# Substitutions in a minibinder against a bacterial endonuclease domain-containing protein

A single tryptophan stands out at this site on a bacterial endonuclease domain-containing protein. It sits on a helix, beside strands and loops rich in arginine. The binder was an 87-residue minibinder. All structures and outcomes here were predicted computationally, and none was measured.

Target sequence: MTEAERVLWEHLRAGRLGGWRFRRQHPVDRFVLDFYCPAARLAVELDGAQHHTPDGRARDTERDDWLRRRHGIRMLRFDNAKLLRQPDAVLDRIRQALDPR

Starting binder: MKTAEQLEIEKIAEKVAEYLEEYLTKKFGKEVEVSVDYDYSPDDADAEISFDYEGGKINVTNFYSDENLTEDELIELVDQYLKAKGI

This is the structural model for those sequences.
Amino acid sequence: MTEAERVLWEHLRAGRLGGWRFRRQHPVDRFVLDFYCPAARLAVELDGAQHHTPDGRARDTERDDWLRRRHGIRMLRFDNAKLLRQPDAVLDRIRQALDPR
Amino acid sequence: MKTAEQLEIEKIAEKVAEYLEEYLTKKFGKEVEVSVDYDYSPDDADAEISFDYEGGKINVTNFYSDENLTEDELIELVDQYLKAKGI
């Protein structure tokens, strides 16, 4: 588990973000989602450098489209560096996706 | 004093952890320690099931008492995780 993943989990566990229940390492078919909120059908993933290659981006797009079409799961992606530099900004984006009012 | 929900989540988590421990012990050919970590609040509880392997802790799943998951549903989540990870 990366440092970024550990930091984000400390903010998401036990309903700490607005009472929303997150799981980590949630399996869906052949994929394992970093963090998943079942009530909102919202997955949050933290990307390392390999996701910025053309192959990584294409694989992410195909996976995200499949998750959305097959399971109704929305995906938010953040760079590990973004989370470590600006954790409050990442949490605000997640909170807004959970409750877009 | 634990609530009925806290007692139920502990009962289910322990059974799922025993299932996982038996599976991993057979898979790796040696004893694998499975642990459950609980986080209690006044109205709820969560449980996280993990195992120790080669000096690291591997998180398998977590769940909350208000999700009302059955033992069989949790075992299915564990099985799906193991399959997705190639374990």
């Amino acid at each position: 588990m990366t440092e970024a993943e550990r930091v984000l989990w400390e903010h998401l566990r036990a309903g700490r973000l607005g009472g929303w229940r997150f799981r980590r390492q949630h399996p869906v078919d052949r994929f394992v989602l970093d963090f998943y909120c079942p009530a909102a059908r919202l997955a949050v993933e933290l990307d390392g450098a390999q996701h910025h290659t053309p192959d990584g981006r294409a694989r992410d797009t195909e996976r995200d489209d499949w998750l959305r079409r097959r399971h109704g799961i929305r995906m938010l992606r953040f760079d590990n560096a973004k989370l470590l530099r600006q954790p409050d900004a990442v949490l605000d984006r997640i909170r807004q996706a959970l409750d877009p009012r | 004093m634990k609530t009925a929900e806290q007692l139920e989540i502990e009962k289910i988590a322990e059974k799922v952890a025993e299932y996982l421990e038996e599976y991993l012990t057979k898979k790796f050919g040696k004893e694998v320690e499975v642990s459950v970590d609980y986080d209690y609040s006044p109205d709820d509880a969560d449980a996280e099931i993990s195992f120790d392997y080669e000096g690291g802790k591997i998180n398998v799943t977590n769940f909350y008492s208000d999700e009302n998951l059955t033992e069989d549903e949790l075992i299915e989540l564990v099985d799906q995780y193991l399959k997705a990870k190639g374990i």

Each design was built on the incumbent, the best sequence so far, and compared with it.

## N62Q

Binder Asn62, on strand 3, lay against target Trp9 and Arg23 and hydrogen-bonded to the backbone of target Phe22 and Arg24. The calculation strongly disfavored glutamine. Only the Trp9 contact survived, probably because the extra methylene put the amide out of register with that backbone.

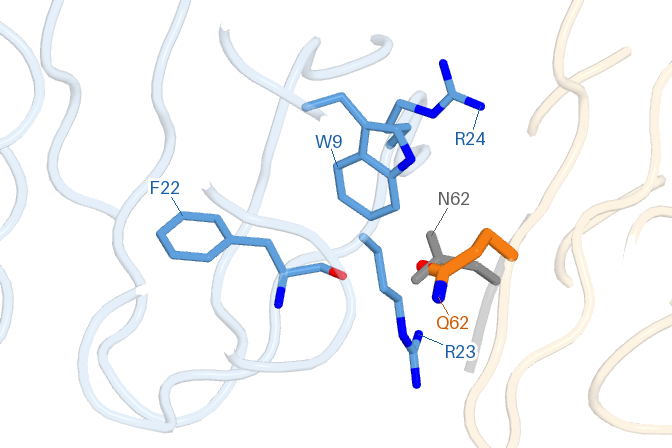
N62Q, with the old side chain in gray, the new one in orange, and target Trp9, Phe22, Arg23 and Arg24 in blue. Only one of the repeated predictions is pictured each time, with dashes for its possible hydrogen bonds; only those that persist from model to model count as bonds in the text.

## E67R and A84P

The binder's loop residue Glu67 formed a salt bridge with target Arg23, while Ala84 on helix 2 touched target Arg30. This pair was heavily disfavored, and no reliable binding arrangement emerged. Either charge repulsion or a proline disrupting the helix could have been responsible.

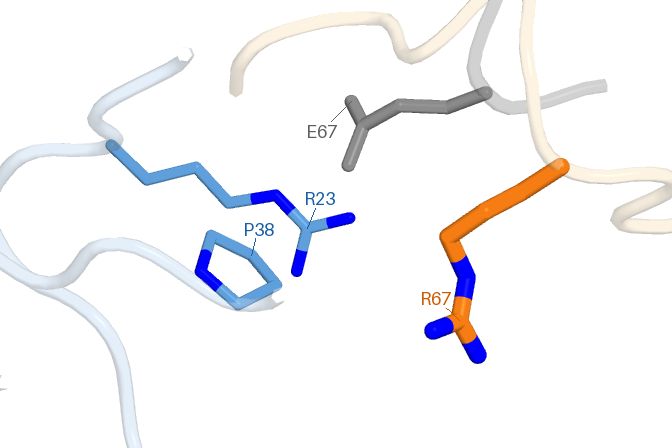
E67R, laid onto the earlier design's pose, near target Arg23 and Pro38.

## N59F and Q80K

Binder Asn59, on strand 3, rested against target Arg24 and hydrogen-bonded to it; Gln80, on helix 2, met target Pro27. The calculation had no real preference, so the incumbent stayed. Phe59 contacted target Arg24 and Gln25, and Lys80 still reached Pro27. The hydrogen bond looked dispensable, though gains elsewhere may have offset its loss.

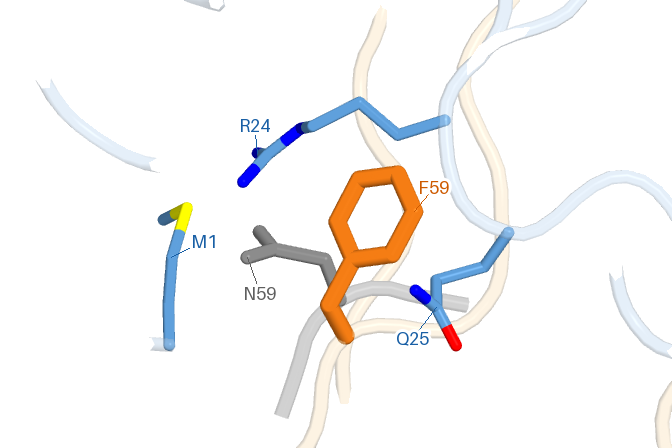
N59F beside target Met1, Arg24 and Gln25.

## S65A

Ser65, in a binder loop, had no consistent partner on the target. Alanine was favored by the calculation and entered the incumbent. Its backbone hydrogen-bonded to target Arg21, and binder Asp37 and Asp39 gained contacts with target Arg13, although binder Tyr64 lost a hydrogen bond. Since the new bond at 65 used the main chain, the loop may simply have settled differently.

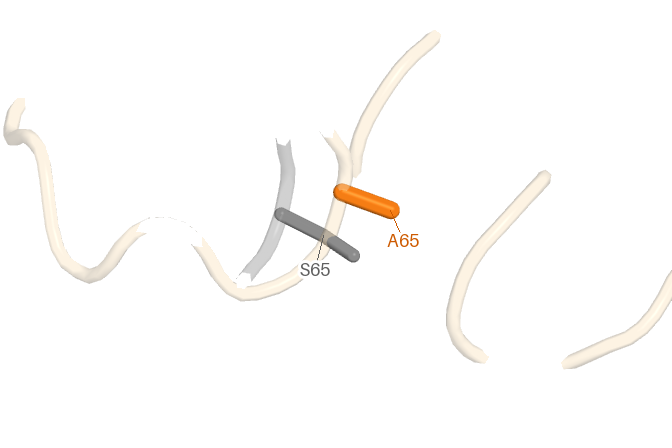
S65A, with no target residue close enough to be drawn.

## A65L and L77K

Binder Ala65 made that backbone bond, and Leu77 on helix 2 grazed target Arg23, His26 and Pro27. Together the substitutions were strongly disfavored. The complex could not be placed with confidence. Leucine may have crowded the loop, or lysine may have been repelled by Arg23.

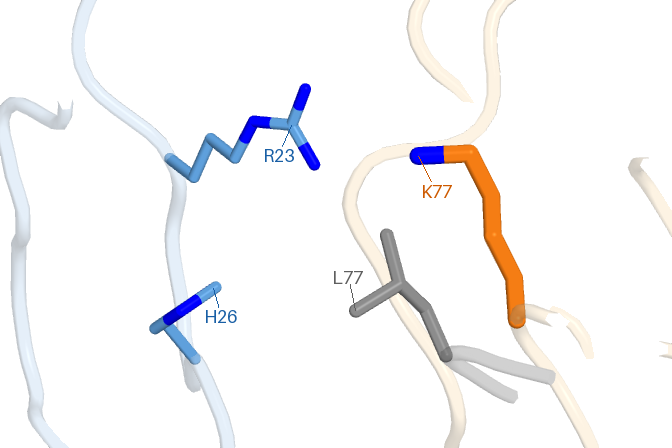
L77K near target Arg23 and His26.

## N62D and Y64D

Binder Asn62 bonded to the target backbone, as did its strand neighbor Tyr64, which also lay against target Ala14, Arg21 and Phe22. The calculation came down heavily against the two aspartates, leaving the pose uncertain. Negative charge probably could not replace an amide donor and an aromatic ring, even among arginines.

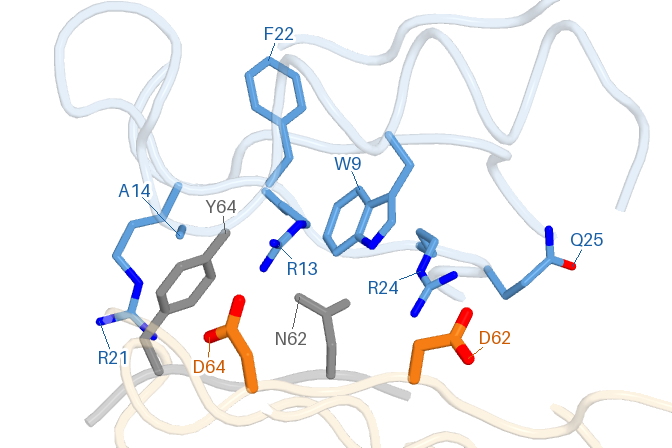
N62D and Y64D among target Trp9, Arg13, Ala14, Arg21, Phe22, Arg24 and Gln25.

## N59R and A84L

Binder Asn59 hydrogen-bonded to target Arg24, while Ala84 by now only skimmed the target from Asp29 to Val32. This design was disfavored. Arg59 touched target Met1 and Arg24, bringing like charges together. Leu84 met target Pro27, Arg30 and Val32, but binder Tyr81 and Lys85 each lost a contact. Repulsion and crowding were both plausible costs.

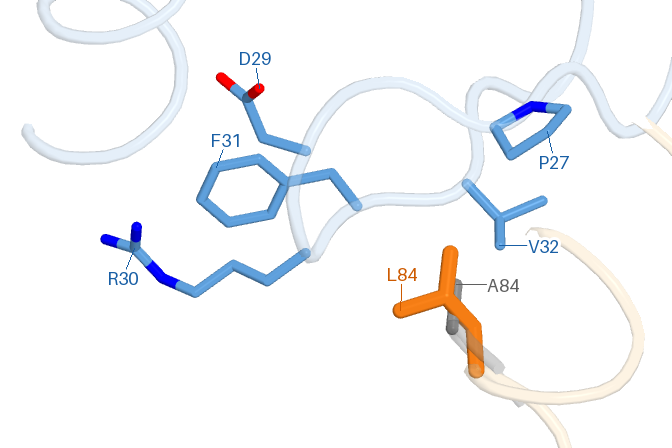
A84L beside target Pro27, Asp29, Arg30, Phe31 and Val32.

## N59S

This time binder Asn59, the partner of target Arg24, changed alone. Serine was neither favored nor disfavored, and was not kept. It scarcely reached the target, and binder Glu48 switched from Arg24 to target Trp9 and Arg13. Asparagine was apparently not essential here.

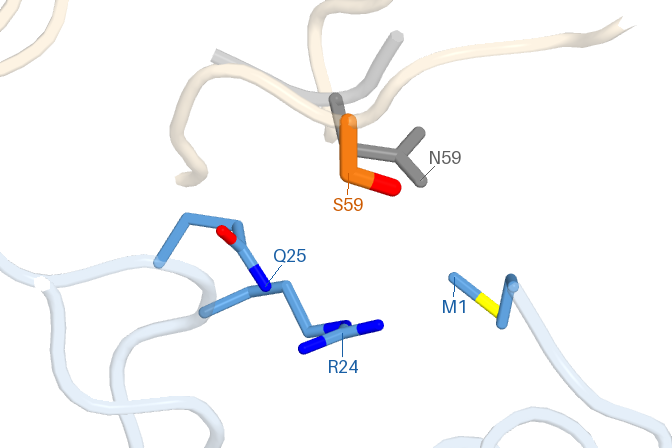
N59S near target Met1, Arg24 and Gln25.

## Y81F

Tyr81, on binder helix 2, covered target Gln25, Pro27 and Val32. Removing its hydroxyl made little difference to the calculation, and tyrosine stayed. Phenylalanine retained the Gln25 and Val32 contacts, suggesting that the ring did most of the work.

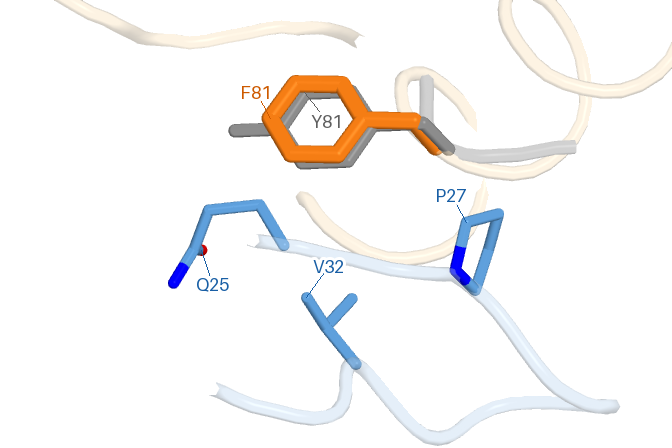
Y81F against target Gln25, Pro27 and Val32.

## E67Q

Binder Glu67 paired with target Arg23. Its neutral counterpart was strongly disfavored, and no dependable pose was found. Glutamine has nearly the same shape, so the missing charge was the likely cause.

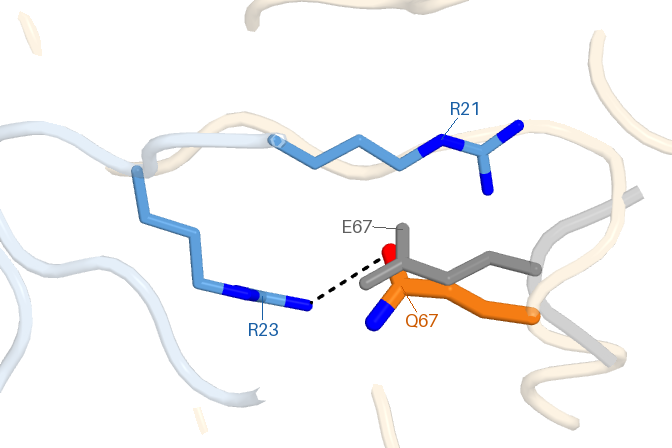
E67Q near target Arg21 and Arg23.

## D37M

Asp37, on binder strand 1, held target Arg13 through a salt bridge and a backbone hydrogen bond. The calculation disfavored methionine by a wide margin. It found no lasting contact, and binder Asp39 lost interactions with target Arg13, Ala14 and Arg16. The substitution seemed to unsettle this whole acidic stretch.

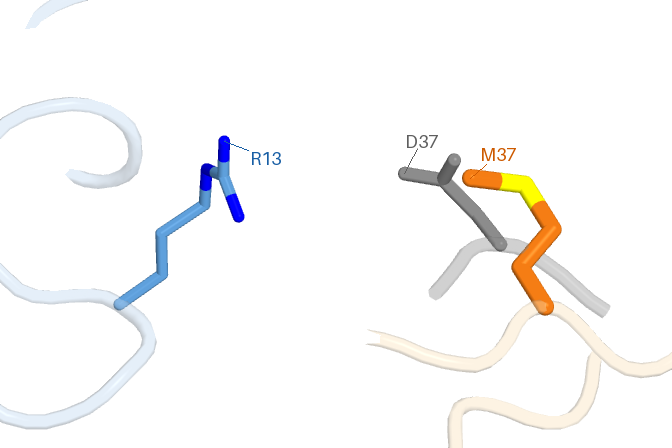
D37M near target Arg13.

## D37I and N62D

Binder Asp37 engaged target Arg13, and Asn62 bonded to the backbone of target Phe22 and Arg24. Replacing both was heavily disfavored. The prediction gave no trustworthy complex, and since each position had already proved sensitive alone, either could have accounted for it.

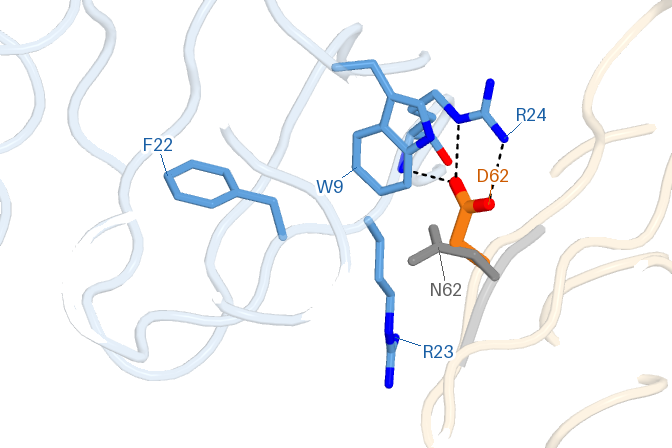
N62D with target Trp9, Phe22, Arg23 and Arg24.

## E67L

Leucine replaced binder Glu67, the salt-bridge partner of target Arg23. It was strongly disfavored by the calculation. Leu67 just brushed Arg23, and binder Asp37, Asp43 and Ala65 lost contacts too. As with glutamine, the result pointed to a need for negative charge.

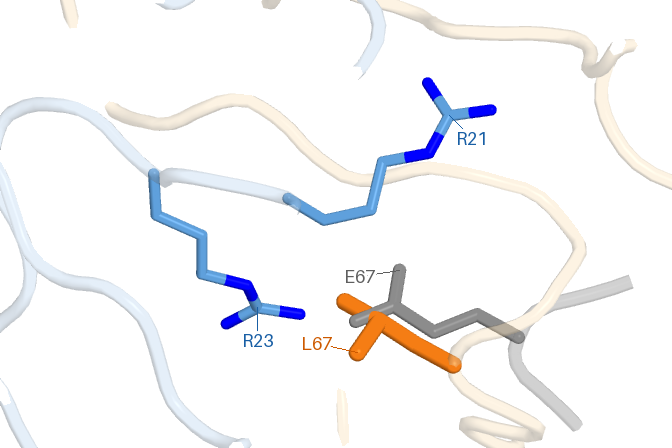
E67L near target Arg21 and Arg23.

## L77M

Binder Leu77 made only glancing contact with target Arg23, His26 and Pro27. The calculation disfavored methionine. It grazed Arg23 alone, while binder Asp43 lost target Gly15 and Ala65 lost its bond to target Arg21. Such light local contacts did not readily explain the outcome.

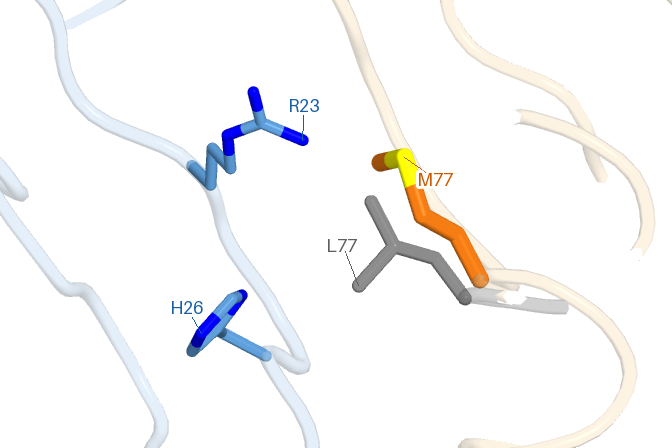
L77M near target Arg23 and His26.

## S41A and D46M

Ser41, on binder strand 1, touched target Arg16 and hydrogen-bonded to the backbone of target Ala14. Asp46, on strand 2, bonded to that backbone too and formed a salt bridge with target Arg13. The pair was favored, and both substitutions were carried forward.

Ala41 made little contact, while Met46 spread across target Trp9, Arg13 and Ala14. Binder Tyr64 regained its bond to Ala14, though Asp37 let go of Arg13. Nonpolar contact with the tryptophan may have outweighed the lost polar interactions, but neither substitution was tested alone.

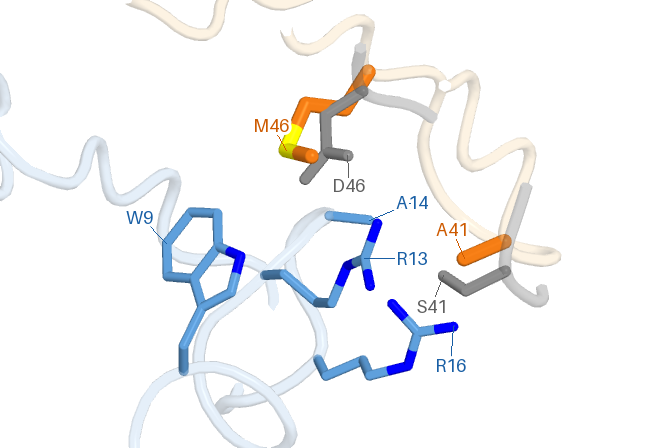
D46M and S41A with target Trp9, Arg13, Ala14 and Arg16.

## E48Q and L77E

Glu48, on binder strand 2, formed a salt bridge with target Arg24, and Leu77 lightly met target Arg23, His26 and Pro27. The calculation strongly disfavored this combination and could not settle on a convincing pose. The lost bridge and a charge replacing leucine were both suspects.

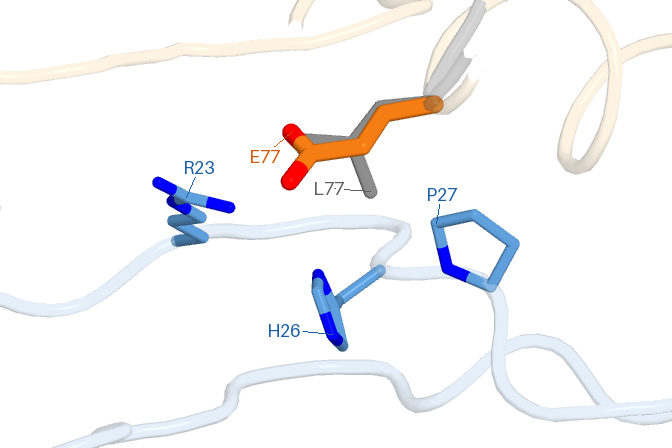
L77E, laid onto the earlier design's pose, near target Arg23, His26 and Pro27.

## A41T and N68G

Binder Ala41 skimmed target Ala14 and Arg16, and the loop residue Asn68 had no regular target contact. Favored by the calculation, this design became the incumbent. The contacts were essentially unchanged and offered no explanation. Threonine suits strands and glycine eases turns, so the benefit may have lain within the binder's fold.

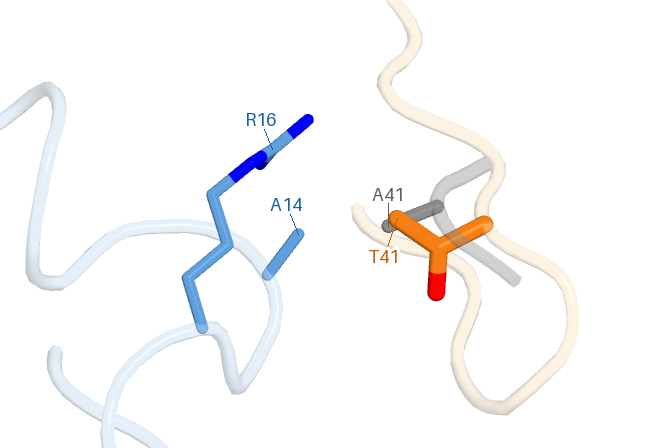
A41T near target Ala14 and Arg16.

## E48Y and N62D

Binder Glu48 paired with target Arg24, while Asn62 hydrogen-bonded along the target from Phe22 to Arg24. These substitutions were disfavored by a large margin. Tyr48 hardly reached Arg24. Asp62 formed its own salt bridge with that arginine but lost the bonds to Phe22 and Arg23. Moving the charge evidently did not compensate, though the two effects could not be separated.

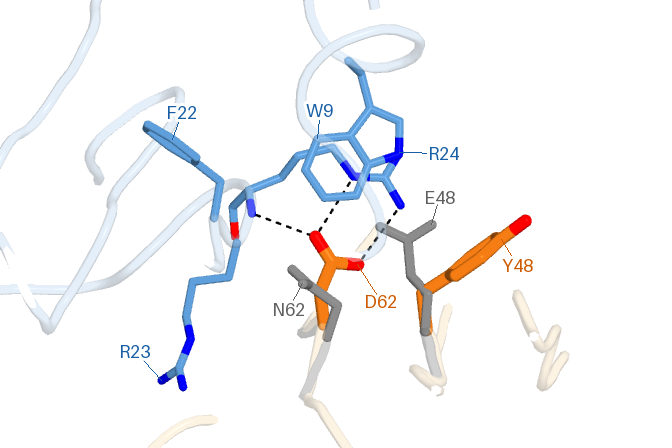
N62D and E48Y with target Trp9, Phe22, Arg23 and Arg24.

## What this target wants from a binder

The best design overall carried S41T, D46M, S65A and N68G. The calculation strongly favored it over the start, and its interface was predicted with confidence.

Final binder: MKTAEQLEIEKIAEKVAEYLEEYLTKKFGKEVEVSVDYDYTPDDAMAEISFDYEGGKINVTNFYADEGLTEDELIELVDQYLKAKGI

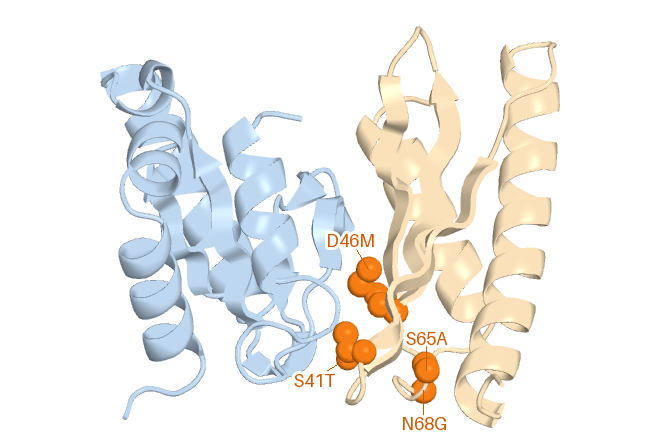
The whole final complex, with the target in pale blue, the binder in pale orange and side chains that differ from the start as orange spheres.

The predictions favored a binder that read the target's backbone through Asn62 and Tyr64, with Met46 beside Asn62 on target Trp9. Lengthening Asn62 was costly, as was every design with aspartate there.

Around this center, they favored acidic side chains facing the target's arginines: Asp39 with Arg13 and Arg16, Asp44 and Asp66 with Arg21, Glu48 with Arg24, and Glu67 with Arg23. The evidence was strongest for Glu67; positions 39, 44 and 66 were never varied. Binder Asp37 also resisted replacement, although its bridge later disappeared. More acid was not automatically better, since the favored Met46 design gave one up.

At the edges, the calculation accepted either aromatic ring tried at binder position 81, near target Gln25 and Val32, and small or aromatic neutral residues at 59. It preferred alanine at 65 and leucine at 77. The changes to avoid, on these predictions, were disturbing Asn62, neutralizing Glu67, making position 37 hydrophobic and, less certainly, adding positive charge next to target Arg23 or Arg24.